The target is an archaeal HEPN domain-containing protein.

Target sequence: MKYRFEQCLQRGKIVRIPVDHELVAKELREAEQDLAAAEHSLTEANIKWAIIQGYYAQFHALRALVFSGGYREKSHSCLRYAVEALYVDEGLLPASVLEDFNFAMRTREGADYGCVYSDADARDVVASAGVVVDQIGRLLD

Starting minibinder: MTEERKKRASEIFAKIKKTADEEIEKGFPNAEELAQHQEEAIDLYFDGVLSREEAVKILKGVKESIDSPEAKEYAEKLLQLHLELMSVEPRAER

All structures and binding effects here are computed rather than measured, so they may be mistaken.

## Trial 1: L50W

With L50W, the design is expected to be a far weaker binder than its parent, the starting sequence. The binder's Leu50 sits in the loop between helices 2 and 3, resting against the target's Arg106. The tryptophan variant has no reliable predicted pose, so its contacts are unknown, but the large ring may simply not fit. Leucine stays.

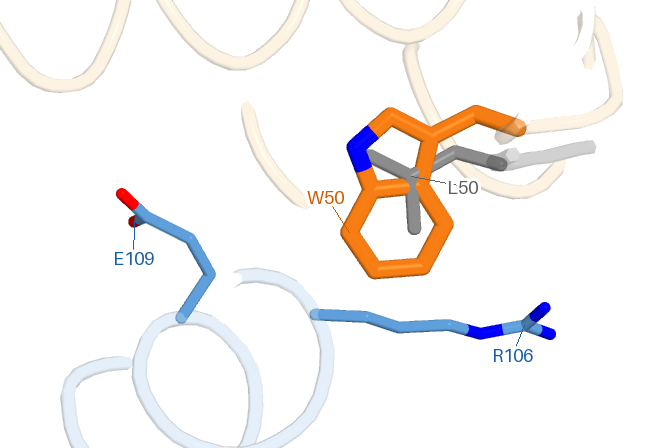
L50W near the target's Arg106 and Glu109, with the old side chain in gray, the new one in orange and target residues in blue. These views use one predicted model apiece and draw its polar contacts as dashes; the text follows the consensus of the predictions, so the two can differ.

## Trial 2: F46Y

F46Y scores about level with the parent and is not kept. Phe46, on binder helix 2, only grazes the target's Arg4, and tyrosine does the same. The added hydroxyl seems to find nothing useful to do.

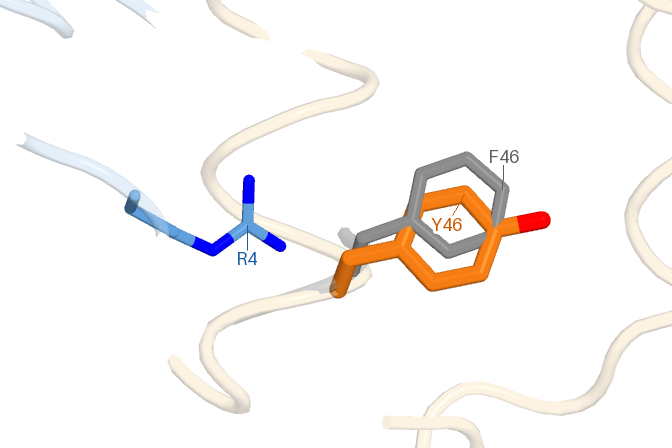
F46Y beside the target's Arg4.

## Trial 3: K17D

K17D is expected to make a stronger binder. Lys17, on binder helix 1, has no lasting contact with the target, whereas aspartate forms salt bridges to the target's Arg11 and Lys13. Reversing the charge probably turns an unfriendly neighbor of this basic patch into a partner. Elsewhere, the binder's Glu39 gives up its bridge to Lys13, and its Leu44 gains contact with the target's Arg106. This variant becomes the parent.

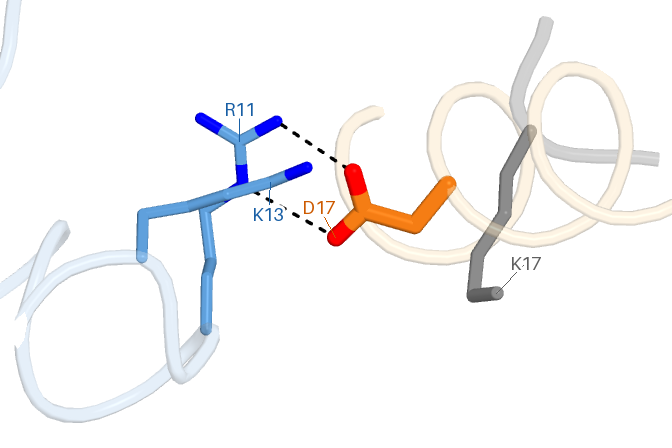
K17D with the target's Arg11 and Lys13.

## Trial 4: E40K

E40K leaves predicted binding essentially unchanged. Glu40, on binder helix 2, hydrogen-bonds to the target's His76 and lies against Met105, but sits close to the like charge of Glu109. Lysine still touches His76 and Met105 and makes a salt bridge to Glu109, while losing the hydrogen bond. The gain and loss may cancel, and the parent keeps Glu40.

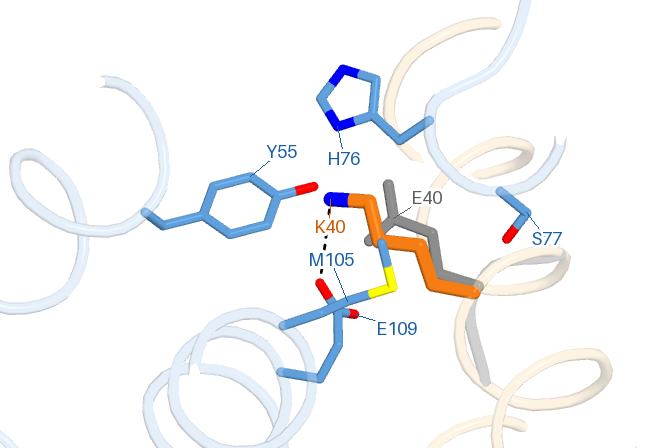
E40K among the target's His76, Met105 and Glu109.

## Trial 5: E54Q

The E54Q variant scores below the parent and is dropped. In this comparison, both side chains at this helix 3 position only brush the target's Arg106, so direct contacts explain little. Removing the negative charge could weaken a longer-range attraction to the arginine. Among other shifts, the target's Tyr81 switches its hydrogen bond from the binder's Asp47 to Asp43.

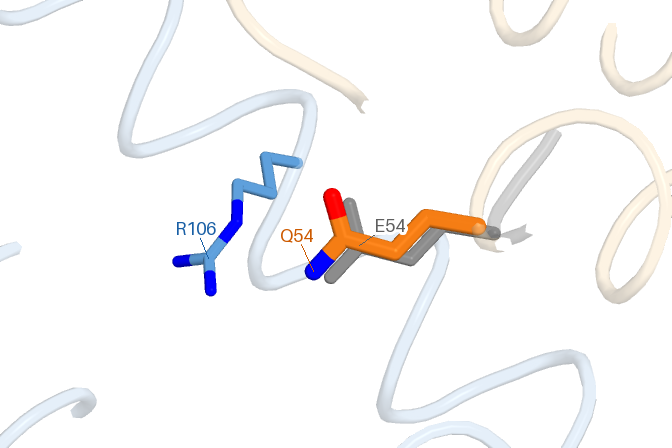
E54Q next to the target's Arg106.

## Trial 6: F46D

A weaker binder is expected from F46D. Here the binder's Phe46 leans on the target's Arg4, and aspartate keeps that contact while adding a salt bridge. However, the binder's Asp17 loses its bridge to the target's Lys13, and its Glu39 loses a hydrogen bond to the target's Ser75. The new charge pair may not cover those costs, and the edit is set aside.

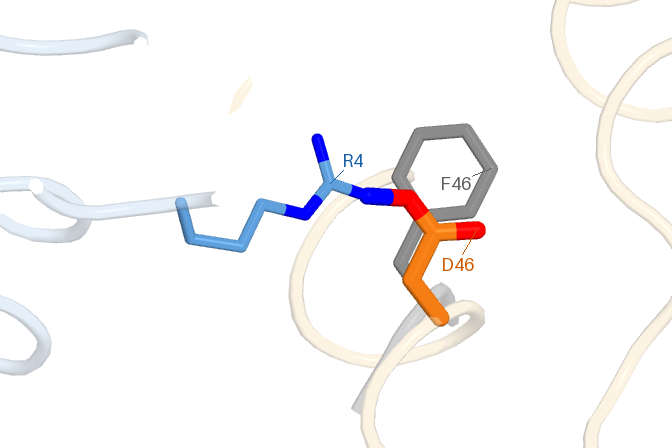
F46D beside the target's Arg4.

## Trial 7: E40N

E40N scores far above the parent. Asparagine gives up the glutamate's hydrogen bond to the target's His76, stays against Met105, and hydrogen-bonds to Glu109, whose charge the glutamate had crowded. The binder's Gln36 also gains a bond to the His76 backbone.

Lysine removed the same repulsion with no net benefit, so charge is unlikely to be the whole story. A short, neutral amide may fit this spot better and be easier to bury. Asn40 joins Asp17 in the parent.

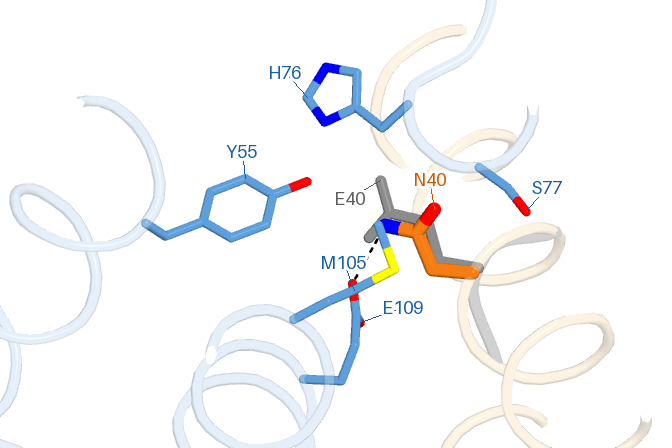
E40N among the target's His76, Met105 and Glu109.

## Trial 8: L44A

L44A is expected to give a much weaker binder. Leu44, on binder helix 2, nestles against the target's Asn102, Met105 and Arg106. With alanine, the binder can no longer be placed on the target with confidence. A lone methyl group probably leaves a gap where leucine supplied nonpolar packing. Leu44 is retained.

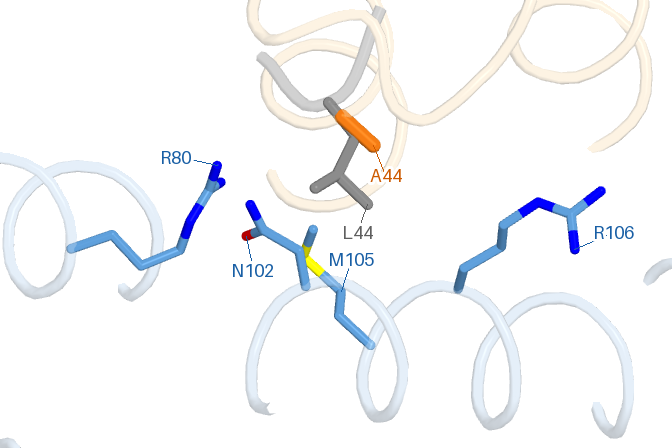
L44A facing the target's Asn102, Met105 and Arg106.

## Trial 9: D47E

D47E scores below the parent and is not adopted. Asp47, at the end of binder helix 2, forms a salt bridge with the target's Arg80 and both touches and hydrogen-bonds to Tyr81. Glutamate merely rests against Arg80. The charge is the same, but one extra carbon apparently carries it out of position for both partners.

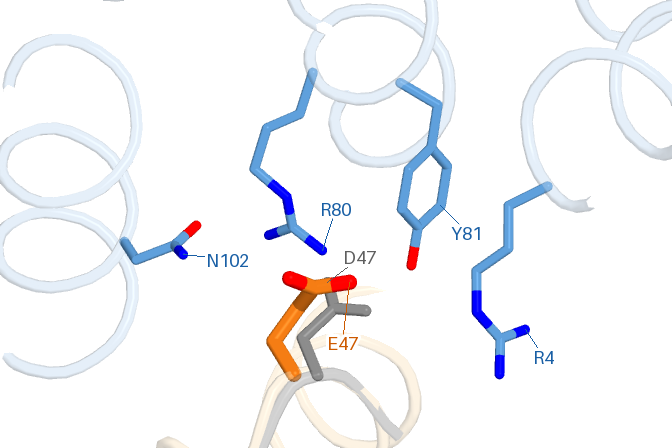
D47E with the target's Arg80 and Tyr81.

## Trial 10: Q36E

With Q36E, expected binding is about the same as the parent's. Gln36, on binder helix 2, touches the target's Ser75 and hydrogen-bonds to the backbone of Lys74 and His76. Glutamate keeps the Ser75 contact and the His76 bond but drops the Lys74 bond, suggesting some tolerance here. Glutamine stays.

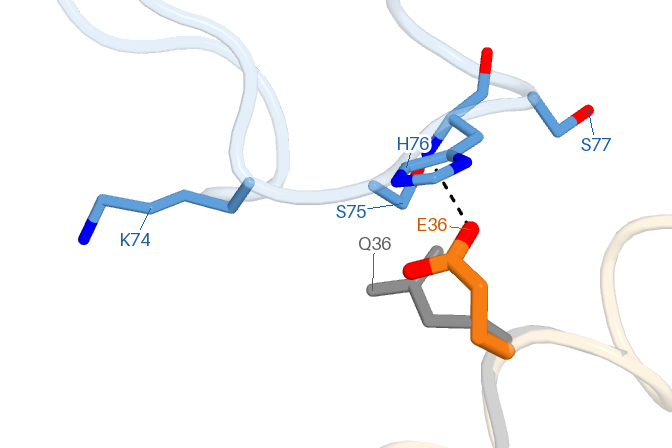
Q36E alongside the target's Lys74, Ser75 and His76.

## Trial 11: M1E/E39T/V49D/E54Q

Together, M1E/E39T/V49D/E54Q score far below the parent, and none is kept. The binder's Glu39 bridges to the target's Arg11 and hydrogen-bonds to Ser75, and the shorter threonine does neither. At the binder's N-terminus, glutamate loses methionine's contact with the target's Tyr3.

In the binder's loop, Asp49 replaces valine's packing against the target's Asn102 and Arg106 with hydrogen bonds, while Gln54 makes no lasting contact. E54Q was unfavorable alone, but the blame cannot be divided further.

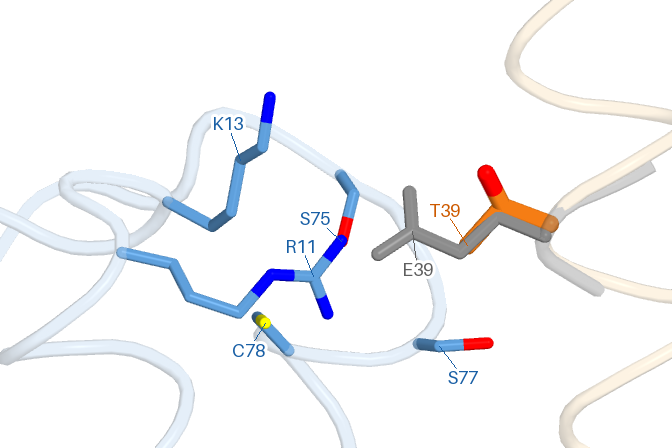
E39T near the target's Arg11, Ser75 and Ser77.

## Trial 12: D17E

The D17E variant is expected to be a weaker binder. The binder's Asp17 pairs with both Arg11 and Lys13 on the target, while glutamate pairs only with Arg11. The binder's Met1, Lys6 and Phe13 also lose packing against the target's Tyr3 and Gln7, so the longer side chain may nudge helix 1 out of place. Aspartate remains.

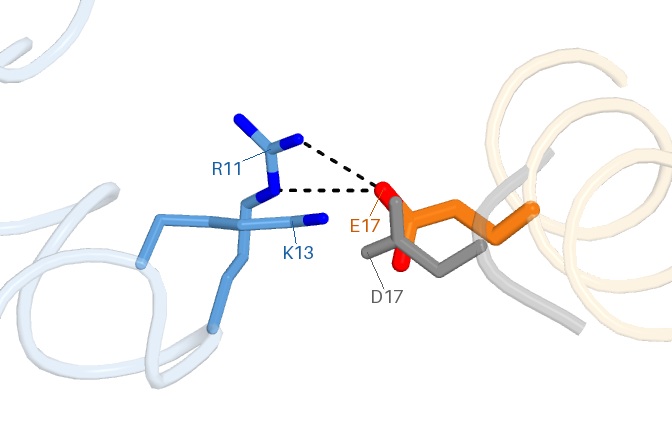
D17E with the target's Arg11 and Lys13.

## Trial 13: D43H/L44F/S65L/E89Q

D43H/L44F/S65L/E89Q scores far below the parent and is discarded. Locally it looks productive: His43 trades a hydrogen bond to the target's Ser77 for bonds to Arg11 and Tyr81, and Phe44 adds the target's Arg80 to leucine's contacts. But the binder's Gln89 loses a salt bridge to the target's Arg4, and Leu65 loses serine's faint contact with the target's Tyr113.

The binder's Asp17 and Gln36 shed contacts too. Added bulk and the removal of acids facing a basic surface could both contribute.

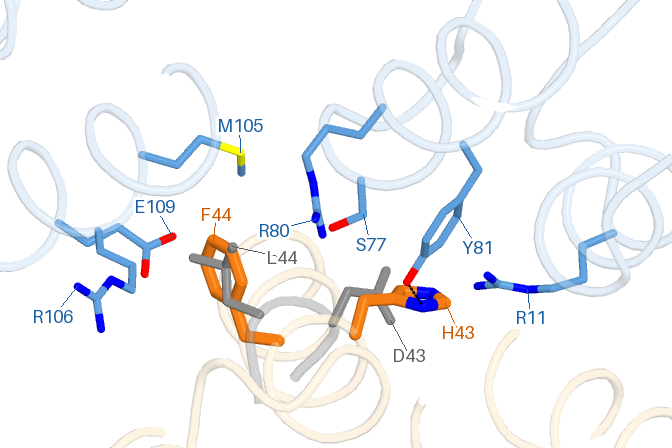
L44F and D43H with the target's Arg11, Ser77, Arg80, Tyr81, Met105 and Arg106.

## Trial 14: Q36E/N40F/L44I/I58L

A far weaker binder is expected from Q36E/N40F/L44I/I58L, so the parent stands. No trustworthy pose emerges to show the new contacts. Phenylalanine cannot reproduce Asn40's hydrogen bond to the target's Glu109. L44I and I58L reshape two packing side chains, the latter on helix 3 against the target's Glu109, Tyr113 and Cys115. Q36E was neutral alone, which points toward the other edits or their combination.

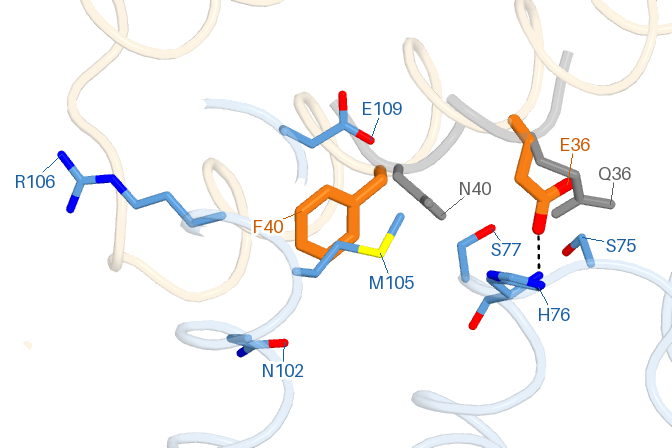
N40F and Q36E near the target's Ser75, His76, Met105 and Glu109.

## Trial 15: L34M/Q36N/N40Y/F46Y

The combination L34M/Q36N/N40Y/F46Y scores far below the parent and is dropped. The binder's Tyr40 hydrogen-bonds to the target's Tyr55 and His76 and packs broadly, but lacks asparagine's bond to Glu109. The shorter Asn36 loses glutamine's hold on the target backbone, and Met34 makes no lasting contact.

Tyr46, neutral in an earlier parent, touches the target's Tyr3 and Arg4. Binder positions 36 and 40 are plausible culprits, though neither is isolated.

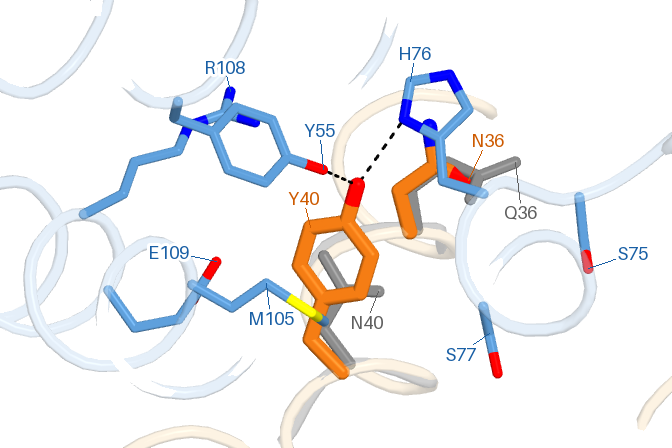
N40Y and Q36N with the target's Tyr55, Ser75, His76 and Glu109.

## Trial 16: Q36N/E39H/D47W/V49Q

Q36N/E39H/D47W/V49Q is expected to be a much weaker binder and is not kept. The binder's Asn36 and His39 both disengage from the target. Trp47 lies against the target's Arg80, Tyr81 and Asn102 without aspartate's salt bridge or hydrogen bond. Gln49 still touches Asn102 but swaps packing on the target's Arg106 for a backbone hydrogen bond. Losing several polar anchors along helix 2 probably outweighs the added surface.

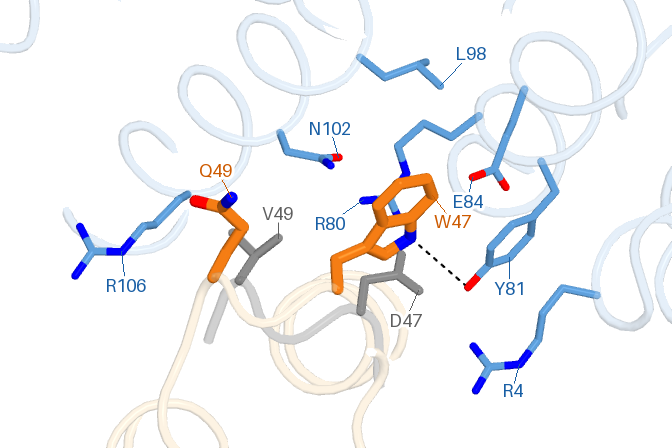
D47W and V49Q facing the target's Arg80, Tyr81, Asn102 and Arg106.

## Trial 17: I42A/F46V/L50M/E89I

I42A/F46V/L50M/E89I scores above the parent, and all four edits carry forward. Binder position 42 has no lasting target contact either way, and Met50 rests on the target's Arg106 as leucine did. Val46 and Ile89 only graze the target's Arg4, and Glu89's hydrogen bonds to the target's Tyr3 and Gln7 disappear.

Arg4 now forms its salt bridge with the binder's Asp43 instead of Glu89. That exchange may help, but the contacts do not clearly explain the gain or single out an edit.

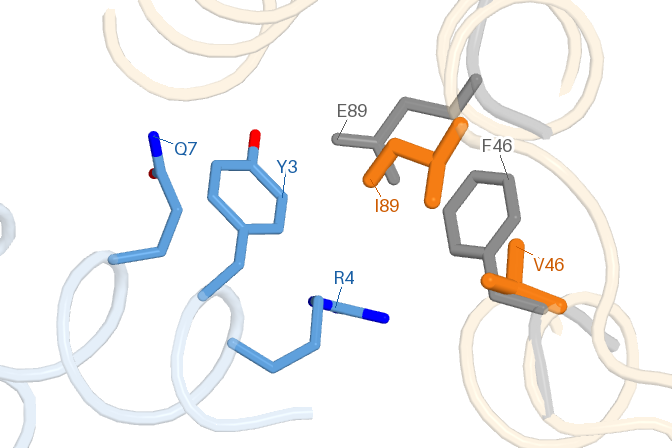
E89I and F46V near the target's Tyr3, Arg4 and Gln7.

## Trial 18: Q36R

Q36R scores on a par with the parent, which keeps glutamine. Arginine stays against the target's His76 but loses the backbone hydrogen bond and the Ser75 contact. Taken with Q36E, this suggests that charge matters little at binder position 36.

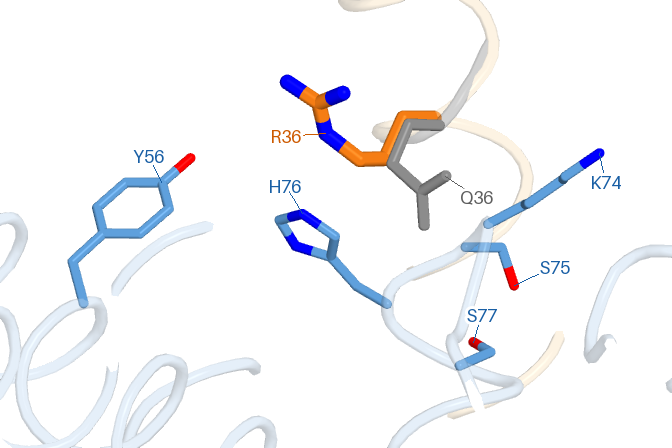
Q36R alongside the target's Ser75 and His76.

## Trial 19: D17A/V46D/E54A/V62M

With D17A/V46D/E54A/V62M, the design is expected to be a far weaker binder, and the parent stands. The alanines erase salt bridges from the binder's Asp17 and Glu54 to the target's Arg11 and Arg106, respectively. Asp46 only brushes the target's Arg4. Met62 keeps valine's contact with the target's Tyr113, though the binder's Ile58 loses its own. The missing bridges are a likely cause, consistent with the single edits at 17 and 54.

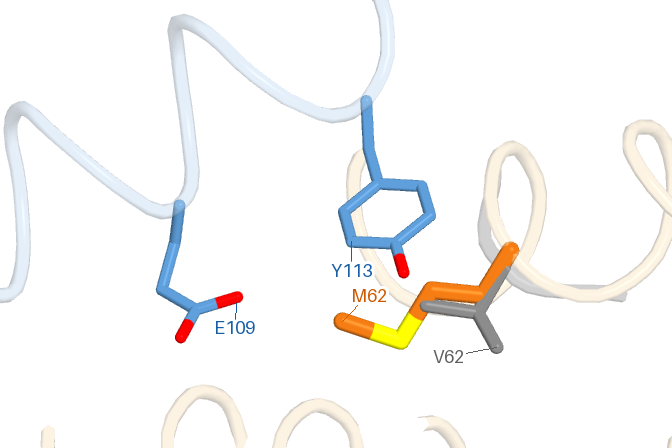
V62M beside the target's Glu109 and Tyr113.

## What the target wants

The best design comes from trial 17. It carries K17D/E40N/I42A/F46V/L50M/E89I, scores far above the start and has a confidently predicted interface.

Final sequence: MTEERKKRASEIFAKIDKTADEEIEKGFPNAEELAQHQENAADLYVDGVMSREEAVKILKGVKESIDSPEAKEYAEKLLQLHLELMSVIPRAER

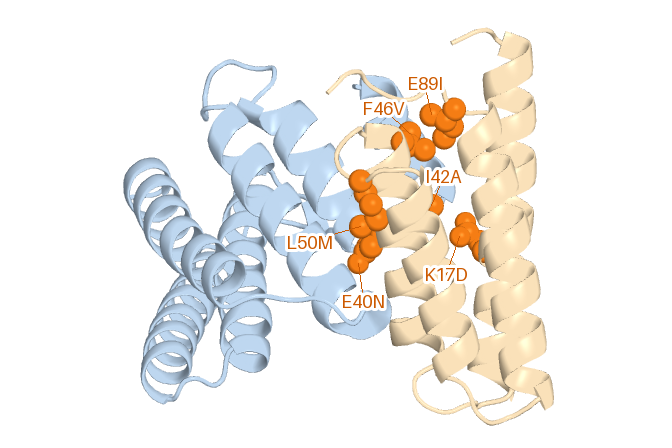
The final complex, with the target in pale blue, the binder in pale orange and side chains that differ from the start as orange spheres.

The predictions favor well-placed acids facing this target's arginines. Binder positions 17 and 47 do best with aspartate, facing the target's Arg11 and its Arg80 and Tyr81, respectively, and even glutamate is a step down. The binder's Glu54, near the target's Arg106, is worth keeping. Its Glu39 and Asp43 also form salt bridges, though they were changed only alongside other edits.

Opposite the target's Met105 and Glu109, the preference is for a small, neutral hydrogen-bonding side chain at binder position 40. Asparagine gives the largest predicted gain of any single edit, lysine does no better than glutamate, and aromatic rings appear only in combinations that fare badly.

Nonpolar packing is favored around the target's Met105 and Arg106, with leucine at binder position 44 and leucine or methionine at 50. The binder's Val49 extends that patch, and its His37, Ile58 and Val62 cover the target's Tyr113, although none was tested alone. Binder position 36 accepts glutamine, glutamate or arginine.

The predictions argue against shrinking Leu44 to alanine, putting tryptophan at 50 or aspartate at 46, and stripping away the acids that face the target. An extra contact or salt bridge is not enough reason to keep an edit, since several variants gain one and still score below their parent.